# Fitting a helical minibinder to VF530

How can a pair of helices hold a surface that mixes acidic side chains, exposed backbone and nonpolar patches? Charged and polar groups need partners to repay the loss of surrounding water, while nonpolar groups need a close fit. This site on the DNA-binding protein VF530, from Pseudoalteromonas, poses both problems to a 63-residue minibinder.

Target sequence: MNNKELYASNPLTGVKLEQVVIELVDQYGWEILHAYLQLNCLKTNPSIESTVKFLKKTVWAQEKVENFYLYRLKNLPKPDDVQYELPPRDRIIPEGQVPGTPCELSFTDAKRIQAKKAAKDRARTRKQRSTPQNPWGN

Starting binder: SLSGLSPEEQYKTLLARRRFLVDLYRKYQFKEGGEYERRKKAIIRAIYAIRRQIRNLEMKNFN

Computed backbone of the complex, before any changes:
């Protein structure tokens, strides 16, 4: 199998950032997306255009959205540690992993996840203990 | 190296460095052997470090 075929299996391949945002908003709506992603552009007067504009200049935020696309909307299993360190668009999706039905998400679950994250941050107190090994939690 | 640059210049430099390292990793990704495994691991550690620096600049200068 050549390298081009391996990268073509990634659901982000050939999908513009605008289309990624459109699909996420169509599936989940602005409120659920904001609750999970915690990006201001999803809360204050959100629009596809303003969101894409912000993401294009903020790589970490863009990749957070792209991670959400892969592992929530497309419902792929989470990547191994090595693939996680690569930008979402540069990842190899293991053979046999195909997009599934989008994860069912709720505002209640989003609040629970964010409360757990906030408690963990307070317990850490003064140092950055979190690493970007969990694309769902930051 | 980065200390004399504006935040925007630092950001662009870090993005270029990360892109270079990611492309280098992809070149070695399917190669096997102890030497290639050492190189791949070192590249991943460097990507991780740069990703953290990029995130820090974004937190300081963007919402």
């Amino acid at each position: 199998m050549n390298n081009k075929e391996l990268y073509a299996s990634n659901p982000l391949t050939g999908v513009k950032l605008e289309q990624v945002v459109i699909e996420l908003v169509d599936q989940y709506g602005w409120e659920i997306l904001h609750a999970y992603l915690q990006l201001n552009c999803l809360k204050t007067n959100p629009s596809i255009e303003s969101t894409v504009k912000f993401l294009k200049k903020t790589v970490w935020a863009q990749e957070k959205v792209e991670n959400f696309y892969l592992y929530r909307l497309k419902n792929l299993p989470k990547p191994d540690d090595v693939q996680y360190e690569l930008p979402p668009r540069d990842r190899i999706i293991p053979e046999g992993q195909v997009p599934g039905t989008p994860c069912e998400l709720s505002f209640t679950d989003a609040k629970r996840i964010q409360a757990k994250k906030a408690a963990k941050d307070r317990a850490r107190t003064r140092k950055q203990r979190s690493t970007p090994q969990n694309p769902w939690g930051n | 190296s980065l200390s004399g640059l504006s935040p925007e210049e630092q950001y662009k430099t870090l993005l270029a460095r990360r892109r270079f390292l990611v492309d280098l990793y992809r070149k070695y990704q399917f190669k096997e052997g102890g030497e290639y495994e050492r190189r791949k691991k070192a590249i991943i550690r460097a990507i991780y470090a740069i990703r953290r620096q990029i995130r820090n600049l974004e937190m300081k200068n963007f919402n």

All structures and effects here come from a structural model, so they are plausible but untested. Each round mutates the parent sequence, meaning the best design so far, which changes only when a variant outranks it. Residues belong to the binder unless identified as the target's.

## Round 1: R18P/R26Y

In helix 1, R18 forms a salt bridge with target E63 and rests on target P87, while R26 engages target Y7 and D90. What does R18P/R26Y do?

Prediction: The calculation disfavors the pair. The binder shifts and P18 has no lasting contact, although Y26 finds several partners, including target L6, Q83 and I92. A lost salt bridge and proline's disruption of the helix are likely costs.

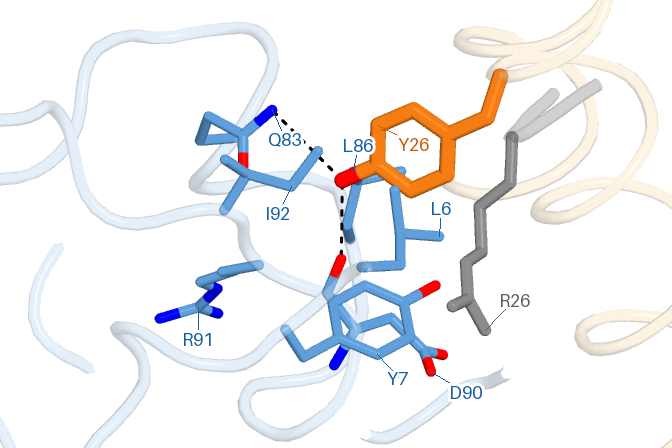
R26Y, with the old side chain gray, the new one orange, and target residues including Y7, Q83 and D90 blue. In every panel, a dashed line is a polar contact in that particular model; some don't hold up in repeat predictions, and the text doesn't count them.

## Round 2: Q29L

Q29, in helix 1, hydrogen-bonds to target Y7 and Q83. How does a nonpolar leucine fare?

Prediction: Computed binding is about the same. L29 lies against target I92, which may compensate for the missing hydrogen bonds.

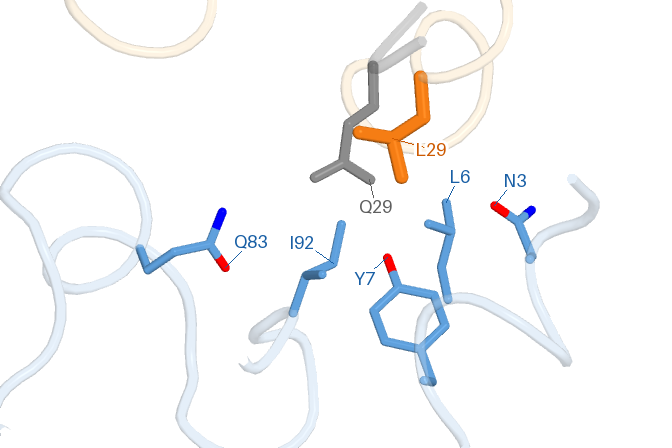
Q29L beside target Y7, Q83 and I92.

## Round 3: Y11F/Y25E

On helix 1, Y11 hydrogen-bonds to the backbone of target K57 and V59, and Y25 covers target V82 and L86. What follows from Y11F/Y25E?

Prediction: The pair is predicted to weaken binding greatly. The binder moves, F11 holds no stable contact, and E25 only grazes its patch. Phenylalanine lacks the bonding hydroxyl and glutamate suits nonpolar surfaces poorly, so either could be responsible.

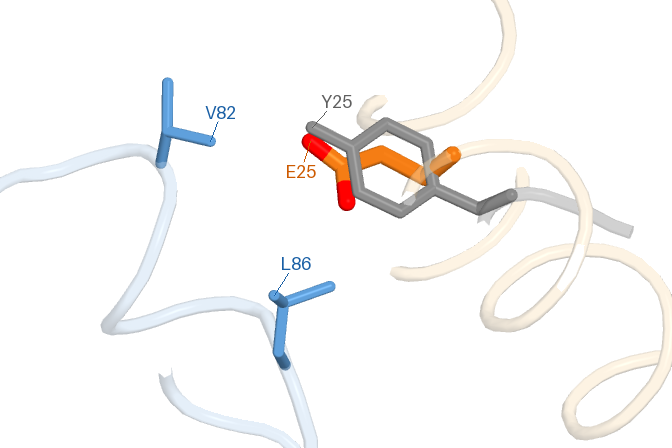
Y25E with target V82 and L86.

## Round 4: R51V

From helix 2, R51 packs against and hydrogen-bonds to target Y84, and pairs with target E85. What happens with valine?

Prediction: The calculation has no clear preference. In a shifted pose, V51 merely brushes target E85. Arginine's interactions may do little more than repay the cost of shedding water.

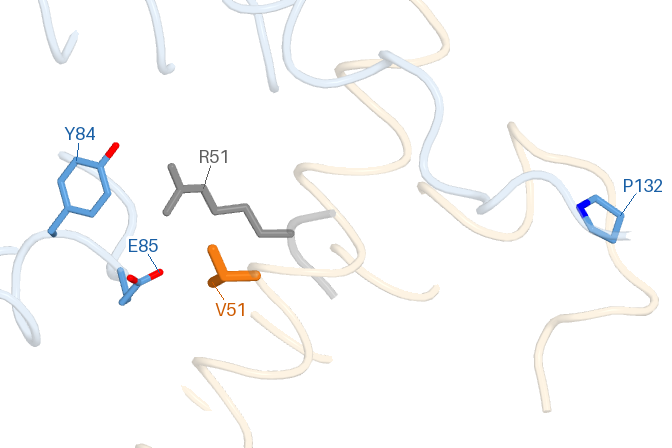
R51V near target Y84 and E85.

## Round 5: Q29K/R51M

Q29 bonds to target Y7 and Q83, and R51 to target Y84 and E85. How does Q29K/R51M compare?

Prediction: Modelled binding hardly changes. K29 leans on target I92 and M51 on target E85, again suggesting that the original polar bonds are dispensable.

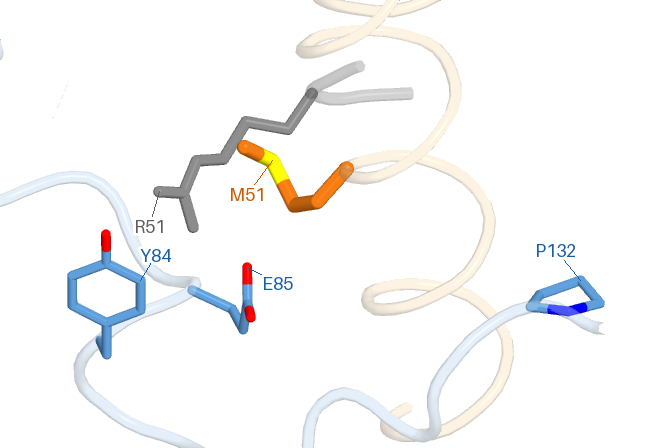
R51M alongside target Y84 and E85.

## Round 6: N63M

N63, at the binder's C-terminal tip, lightly touches target F54. What is the effect of methionine?

Prediction: N63M is neither favored nor disfavored. M63 finds no consistent partner, probably because the chain end is mobile.

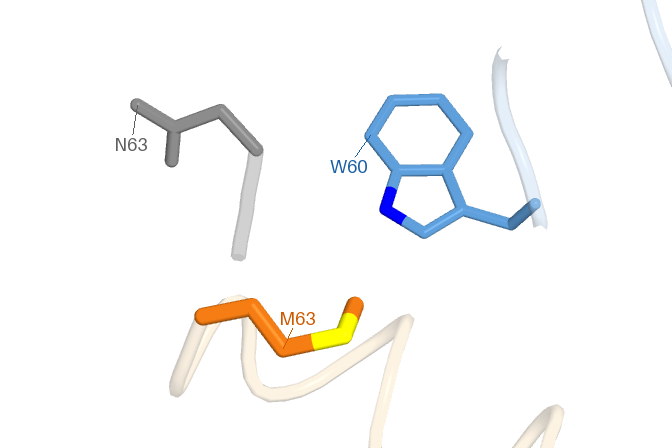
N63M and target W60, with the old binder laid onto the new pose.

## Round 7: R19Y/I47N

R19 in helix 1 forms a salt bridge with target D90, and I47 in helix 2 skims target E85 and L86. Where does R19Y/I47N rank?

Prediction: It is strongly disfavored by the calculation. Y19 has no stable partner, while N47 hydrogen-bonds to the backbone of target E85. The lost bridge may be costly, as may asparagine's poor fit to helices, but the two cannot be separated here.

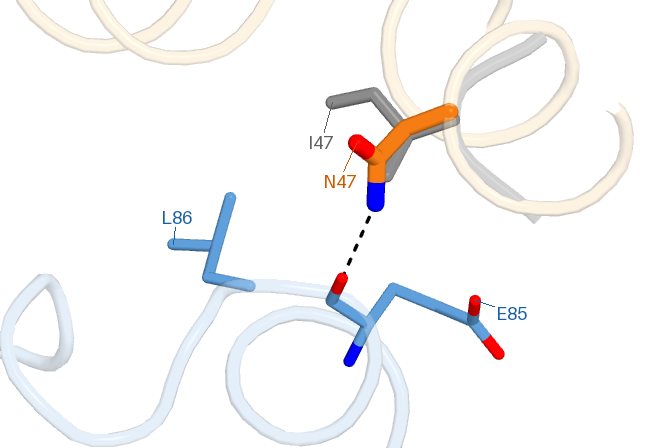
I47N with target E85 and L86.

## Round 8: R19K/E58W

R19 pairs with target D90. E58, in helix 2, nestles against target T58, V59 and W60, hydrogen-bonding to the backbone of the latter two. What does R19K/E58W do?

Prediction: These mutations are predicted to weaken binding. The binder shifts, K19 loses the bridge despite its charge, and W58 only grazes target W60, P132 and Q133. Lysine may lack the reach, and tryptophan cannot accept backbone hydrogen bonds as a carboxylate does.

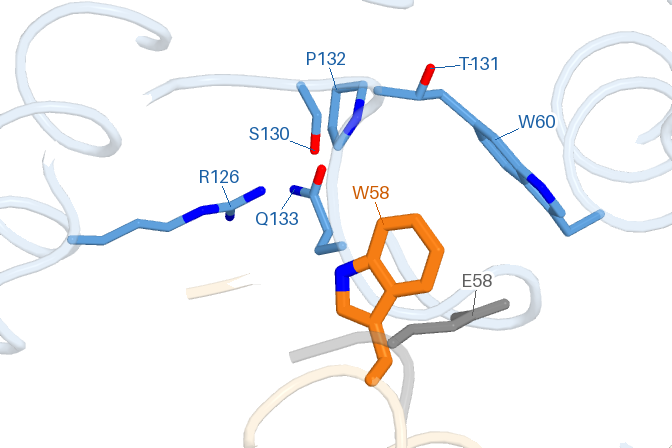
E58W near target W60, P132 and Q133, with the old binder laid onto the new pose.

## Round 9: R19S/N63D

R19 bridges to target D90, whereas N63 scarcely meets target F54. How does R19S/N63D fare?

Prediction: The calculation disfavors it. Neither new residue keeps hold of the target. Since position 63 tolerates methionine, the lost bridge is the likelier cause, though added negative charge could contribute.

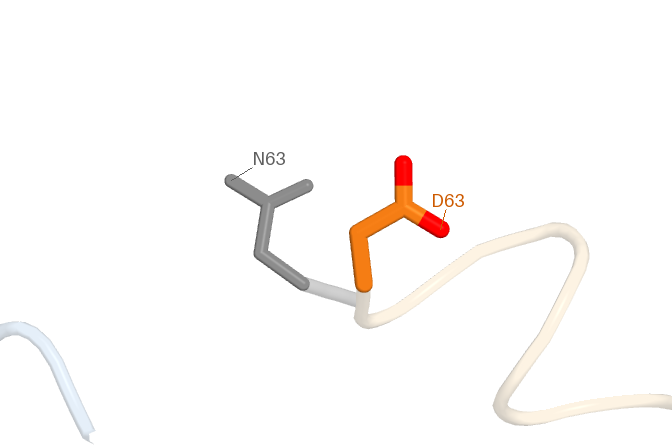
N63D, with the old binder laid onto the new pose and no target residue close enough to draw.

## Round 10: Y48R

Y48, in helix 2, rests against target E85. What changes with arginine?

Prediction: Y48R is predicted to strengthen binding and joins the parent sequence. R48 keeps the packing and adds a salt bridge to target E85, while Q29 gains contact with target I92. Arginine probably suits this spot because its long stem can pack while its tip complements the acid.

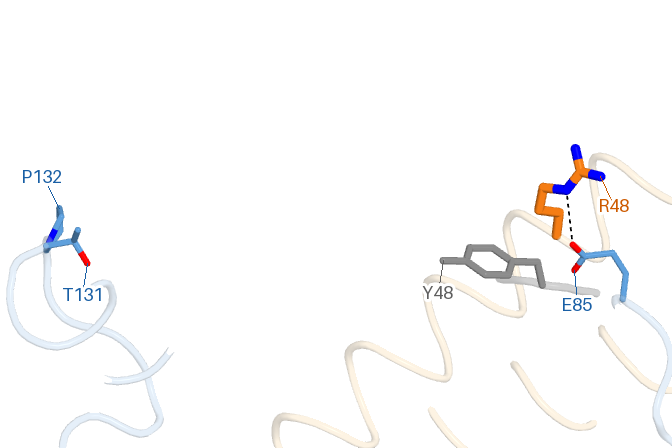
Y48R with target E85, T131 and P132.

## Round 11: I47M/R51E

In the new parent sequence, I47 lies against target E85, and R51 touches target Y84 and pairs with target E85. What follows from I47M/R51E?

Prediction: The pair is heavily disfavored, and the model cannot place the binder reliably. Because uncharged replacements at 51 are tolerated, repulsion between E51 and target E85 is a reasonable inference, although M47 may share the blame.

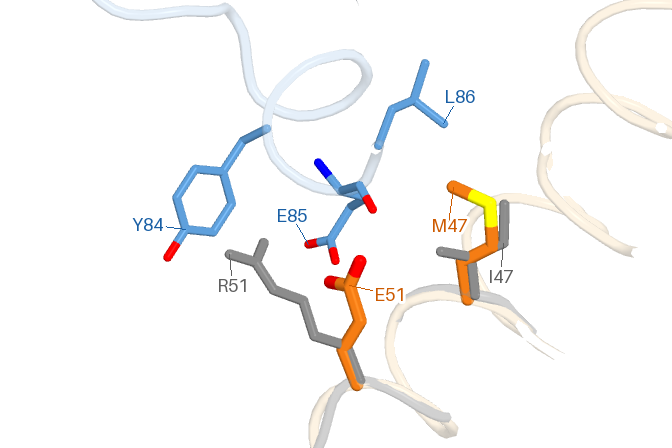
I47M/R51E laid onto the earlier design's pose, with target Y84, E85 and L86.

## Round 12: F30V/N63Y

F30, in the loop after helix 1, contacts target N3 and I92, and N63 now brushes target W60. How does F30V/N63Y compare?

Prediction: Expected binding stays about level. V30 settles against target N2 and N3, and Y63 makes no lasting contact. Both positions appear peripheral.

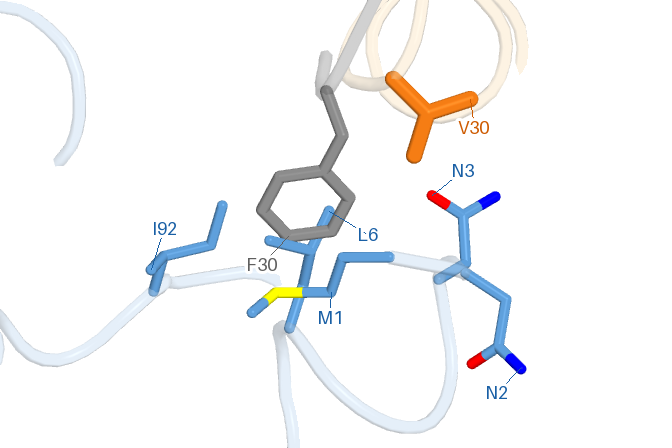
F30V among target N2, N3 and I92.

## Round 13: Y11Q/N63Q

In this parent sequence, Y11 only skims target V59 and W60, and N63 grazes target W60. What do two glutamines do?

Prediction: Y11Q/N63Q is favored by the calculation, and both mutations are carried forward. Q11 hydrogen-bonds to the backbone of target K57, while Q63 hardly reaches target F54. The binder shifts, bringing R55 onto target W60 and E58 onto target T58 and the V59 backbone. The flexible amide of Q11 seems the likelier contributor, but it is not tested alone.

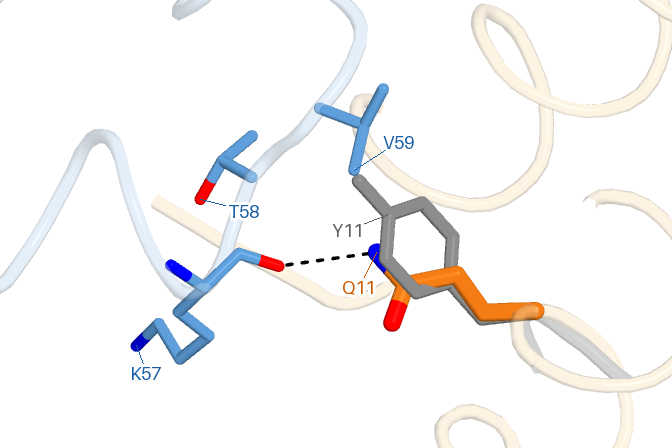
Y11Q with target K57, T58 and V59, the old binder laid onto the new pose.

## Round 14: Q29L/R51K

Q29 now just reaches target I92, and R51 pairs with target E85. Where does Q29L/R51K rank?

Prediction: The calculation puts it roughly level with the parent sequence. L29 packs against target I92, while K51 keeps the salt bridge and bonds to the backbone of target Y84. Extra contacts at these positions again seem to be worth little.

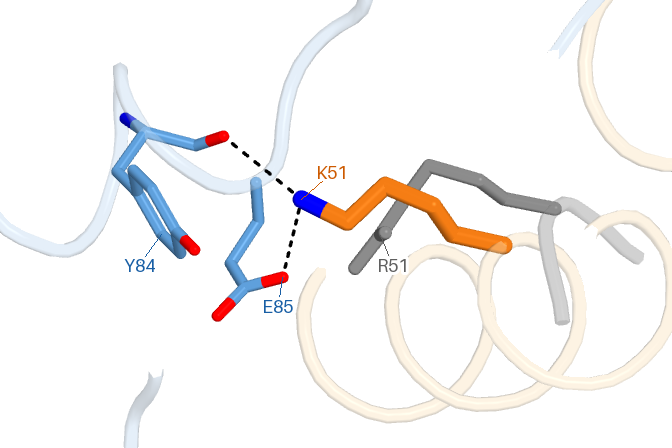
R51K beside target Y84 and E85.

## Round 15: F30N/Q63N

F30 rests on target I92, and Q63 grazes target F54. What is the effect of F30N/Q63N?

Prediction: Little change in binding is expected. N30 loses touch with the target and N63 still grazes target F54, suggesting that the loop's aromatic ring is optional.

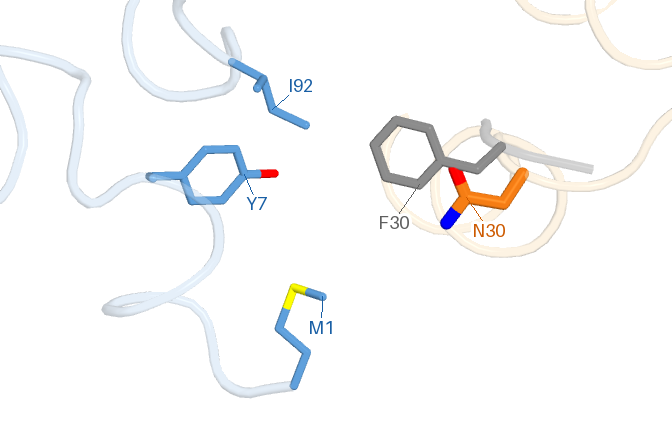
F30N with target M1, Y7 and I92.

## Round 16: R26E

R26 hydrogen-bonds to the backbone of target D90. What happens when its charge is reversed?

Prediction: Modelled binding is essentially unchanged. E26 sits near the like charge of target D90 but hydrogen-bonds to target Y7, and binder M59 gains contact with target W60. These gains may offset the repulsion.

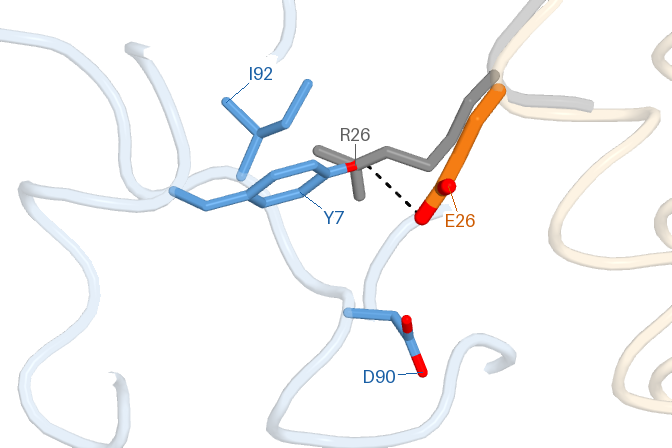
R26E near target Y7, D90 and I92.

## Round 17: I54W

I54, in helix 2, makes glancing contact with target W60. How does a tryptophan fare there?

Prediction: I54W is predicted to weaken binding. W54, L15 and R18 all pack against target W60 in a shifted pose, but Q11 loses target K57, R18 leaves target P87, and R55 leaves target W60. The bulky ring apparently displaces a better arrangement.

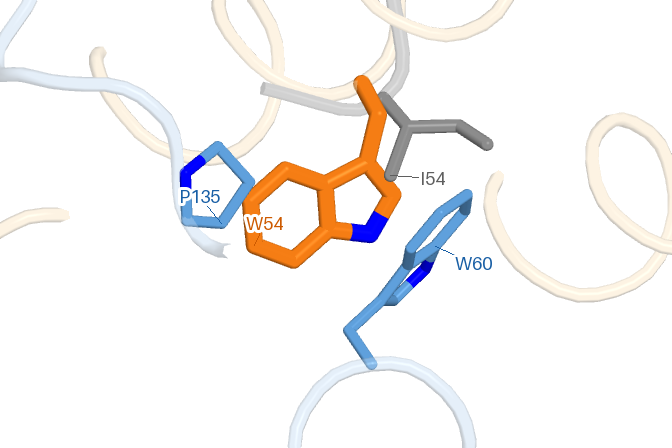
I54W with target W60 and P135, the old binder laid onto the new pose.

## Round 18: R48S/E58Q

R48 now simply packs against target E85, while E58 holds target T58, V59 and W60. What does R48S/E58Q do?

Prediction: The calculation disfavors this combination. S48 touches and hydrogen-bonds to target E85, but Q58 retains only packing with target W60. The binder moves, and Q11 loses its backbone bond. Both the missing positive charge at 48 and the weaker acceptor at 58 could matter.

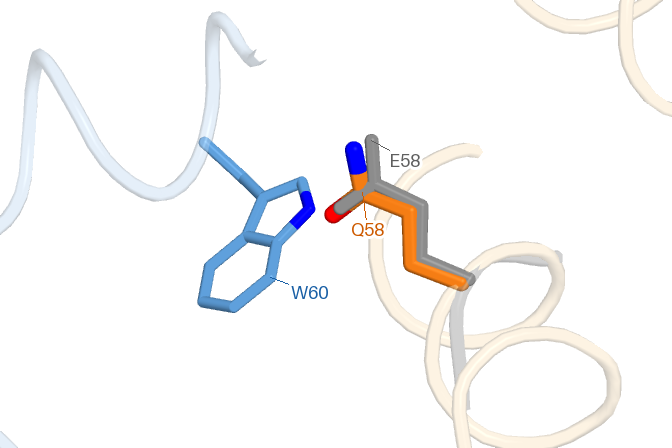
E58Q and target W60, with the old binder laid onto the new pose.

## Round 19: R19H/F62S

R19 pairs with target D90, and F62, in the binder's tail, covers target K57 and T58. How does R19H/F62S compare?

Prediction: Weaker binding is predicted. Neither new side chain maintains contact. Histidine is short and mostly uncharged, and serine offers little packing surface, so either change could explain the result.

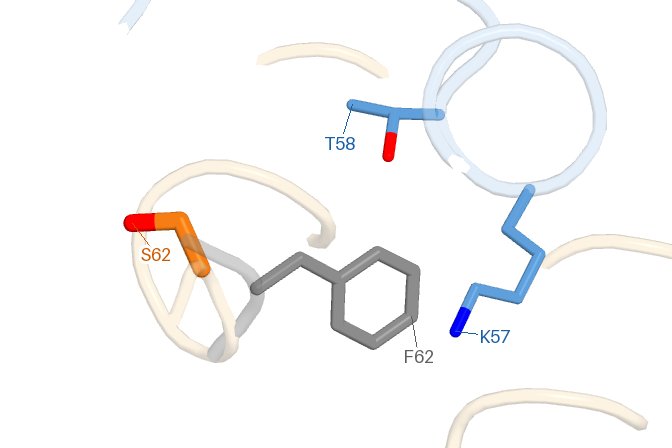
F62S beside target K57 and T58.

## The best design and what the target wants

The best design is Y11Q/Y48R/N63Q, from round 13. It is predicted to bind far better than the start, through a confidently modelled interface.

Final binder: SLSGLSPEEQQKTLLARRRFLVDLYRKYQFKEGGEYERRKKAIIRAIRAIRRQIRNLEMKNFQ

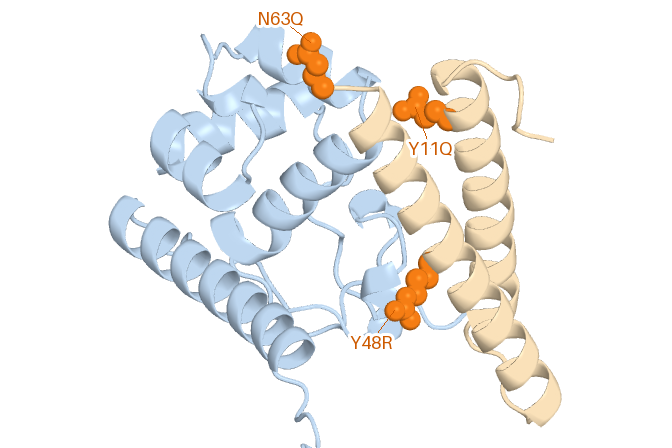
The whole final complex, with the target pale blue, the binder pale orange, and Y11Q/Y48R/N63Q as orange spheres.

The predictions favor long, positive side chains facing the target's acids. Arginine at 48, beside target E85, has the clearest support, although its salt bridge does not persist in the final model. R18 pairs with target E63 and R19 with target D90. Every replacement of these two is disfavored, though always alongside another mutation.

Along the target backbone from K57 to W60, the predictions favor hydrogen-bonding partners: glutamine at 11 and glutamate at 58. Packing completes the interface, with L15, R55 and F62 on that same stretch, V22 on target P87, Y25 on target V82 and L86, and I44 on target V82 and E85.

Positions 26, 29, 30 and 63 tolerate change, and 51 accepts lysine or the nonpolar residues tried. The predictions argue directly against tryptophan at 54. On the less certain evidence of paired mutations, they also discourage proline at 18, glutamate at 25 or 51, asparagine at 47, and losing the carboxylate at 58.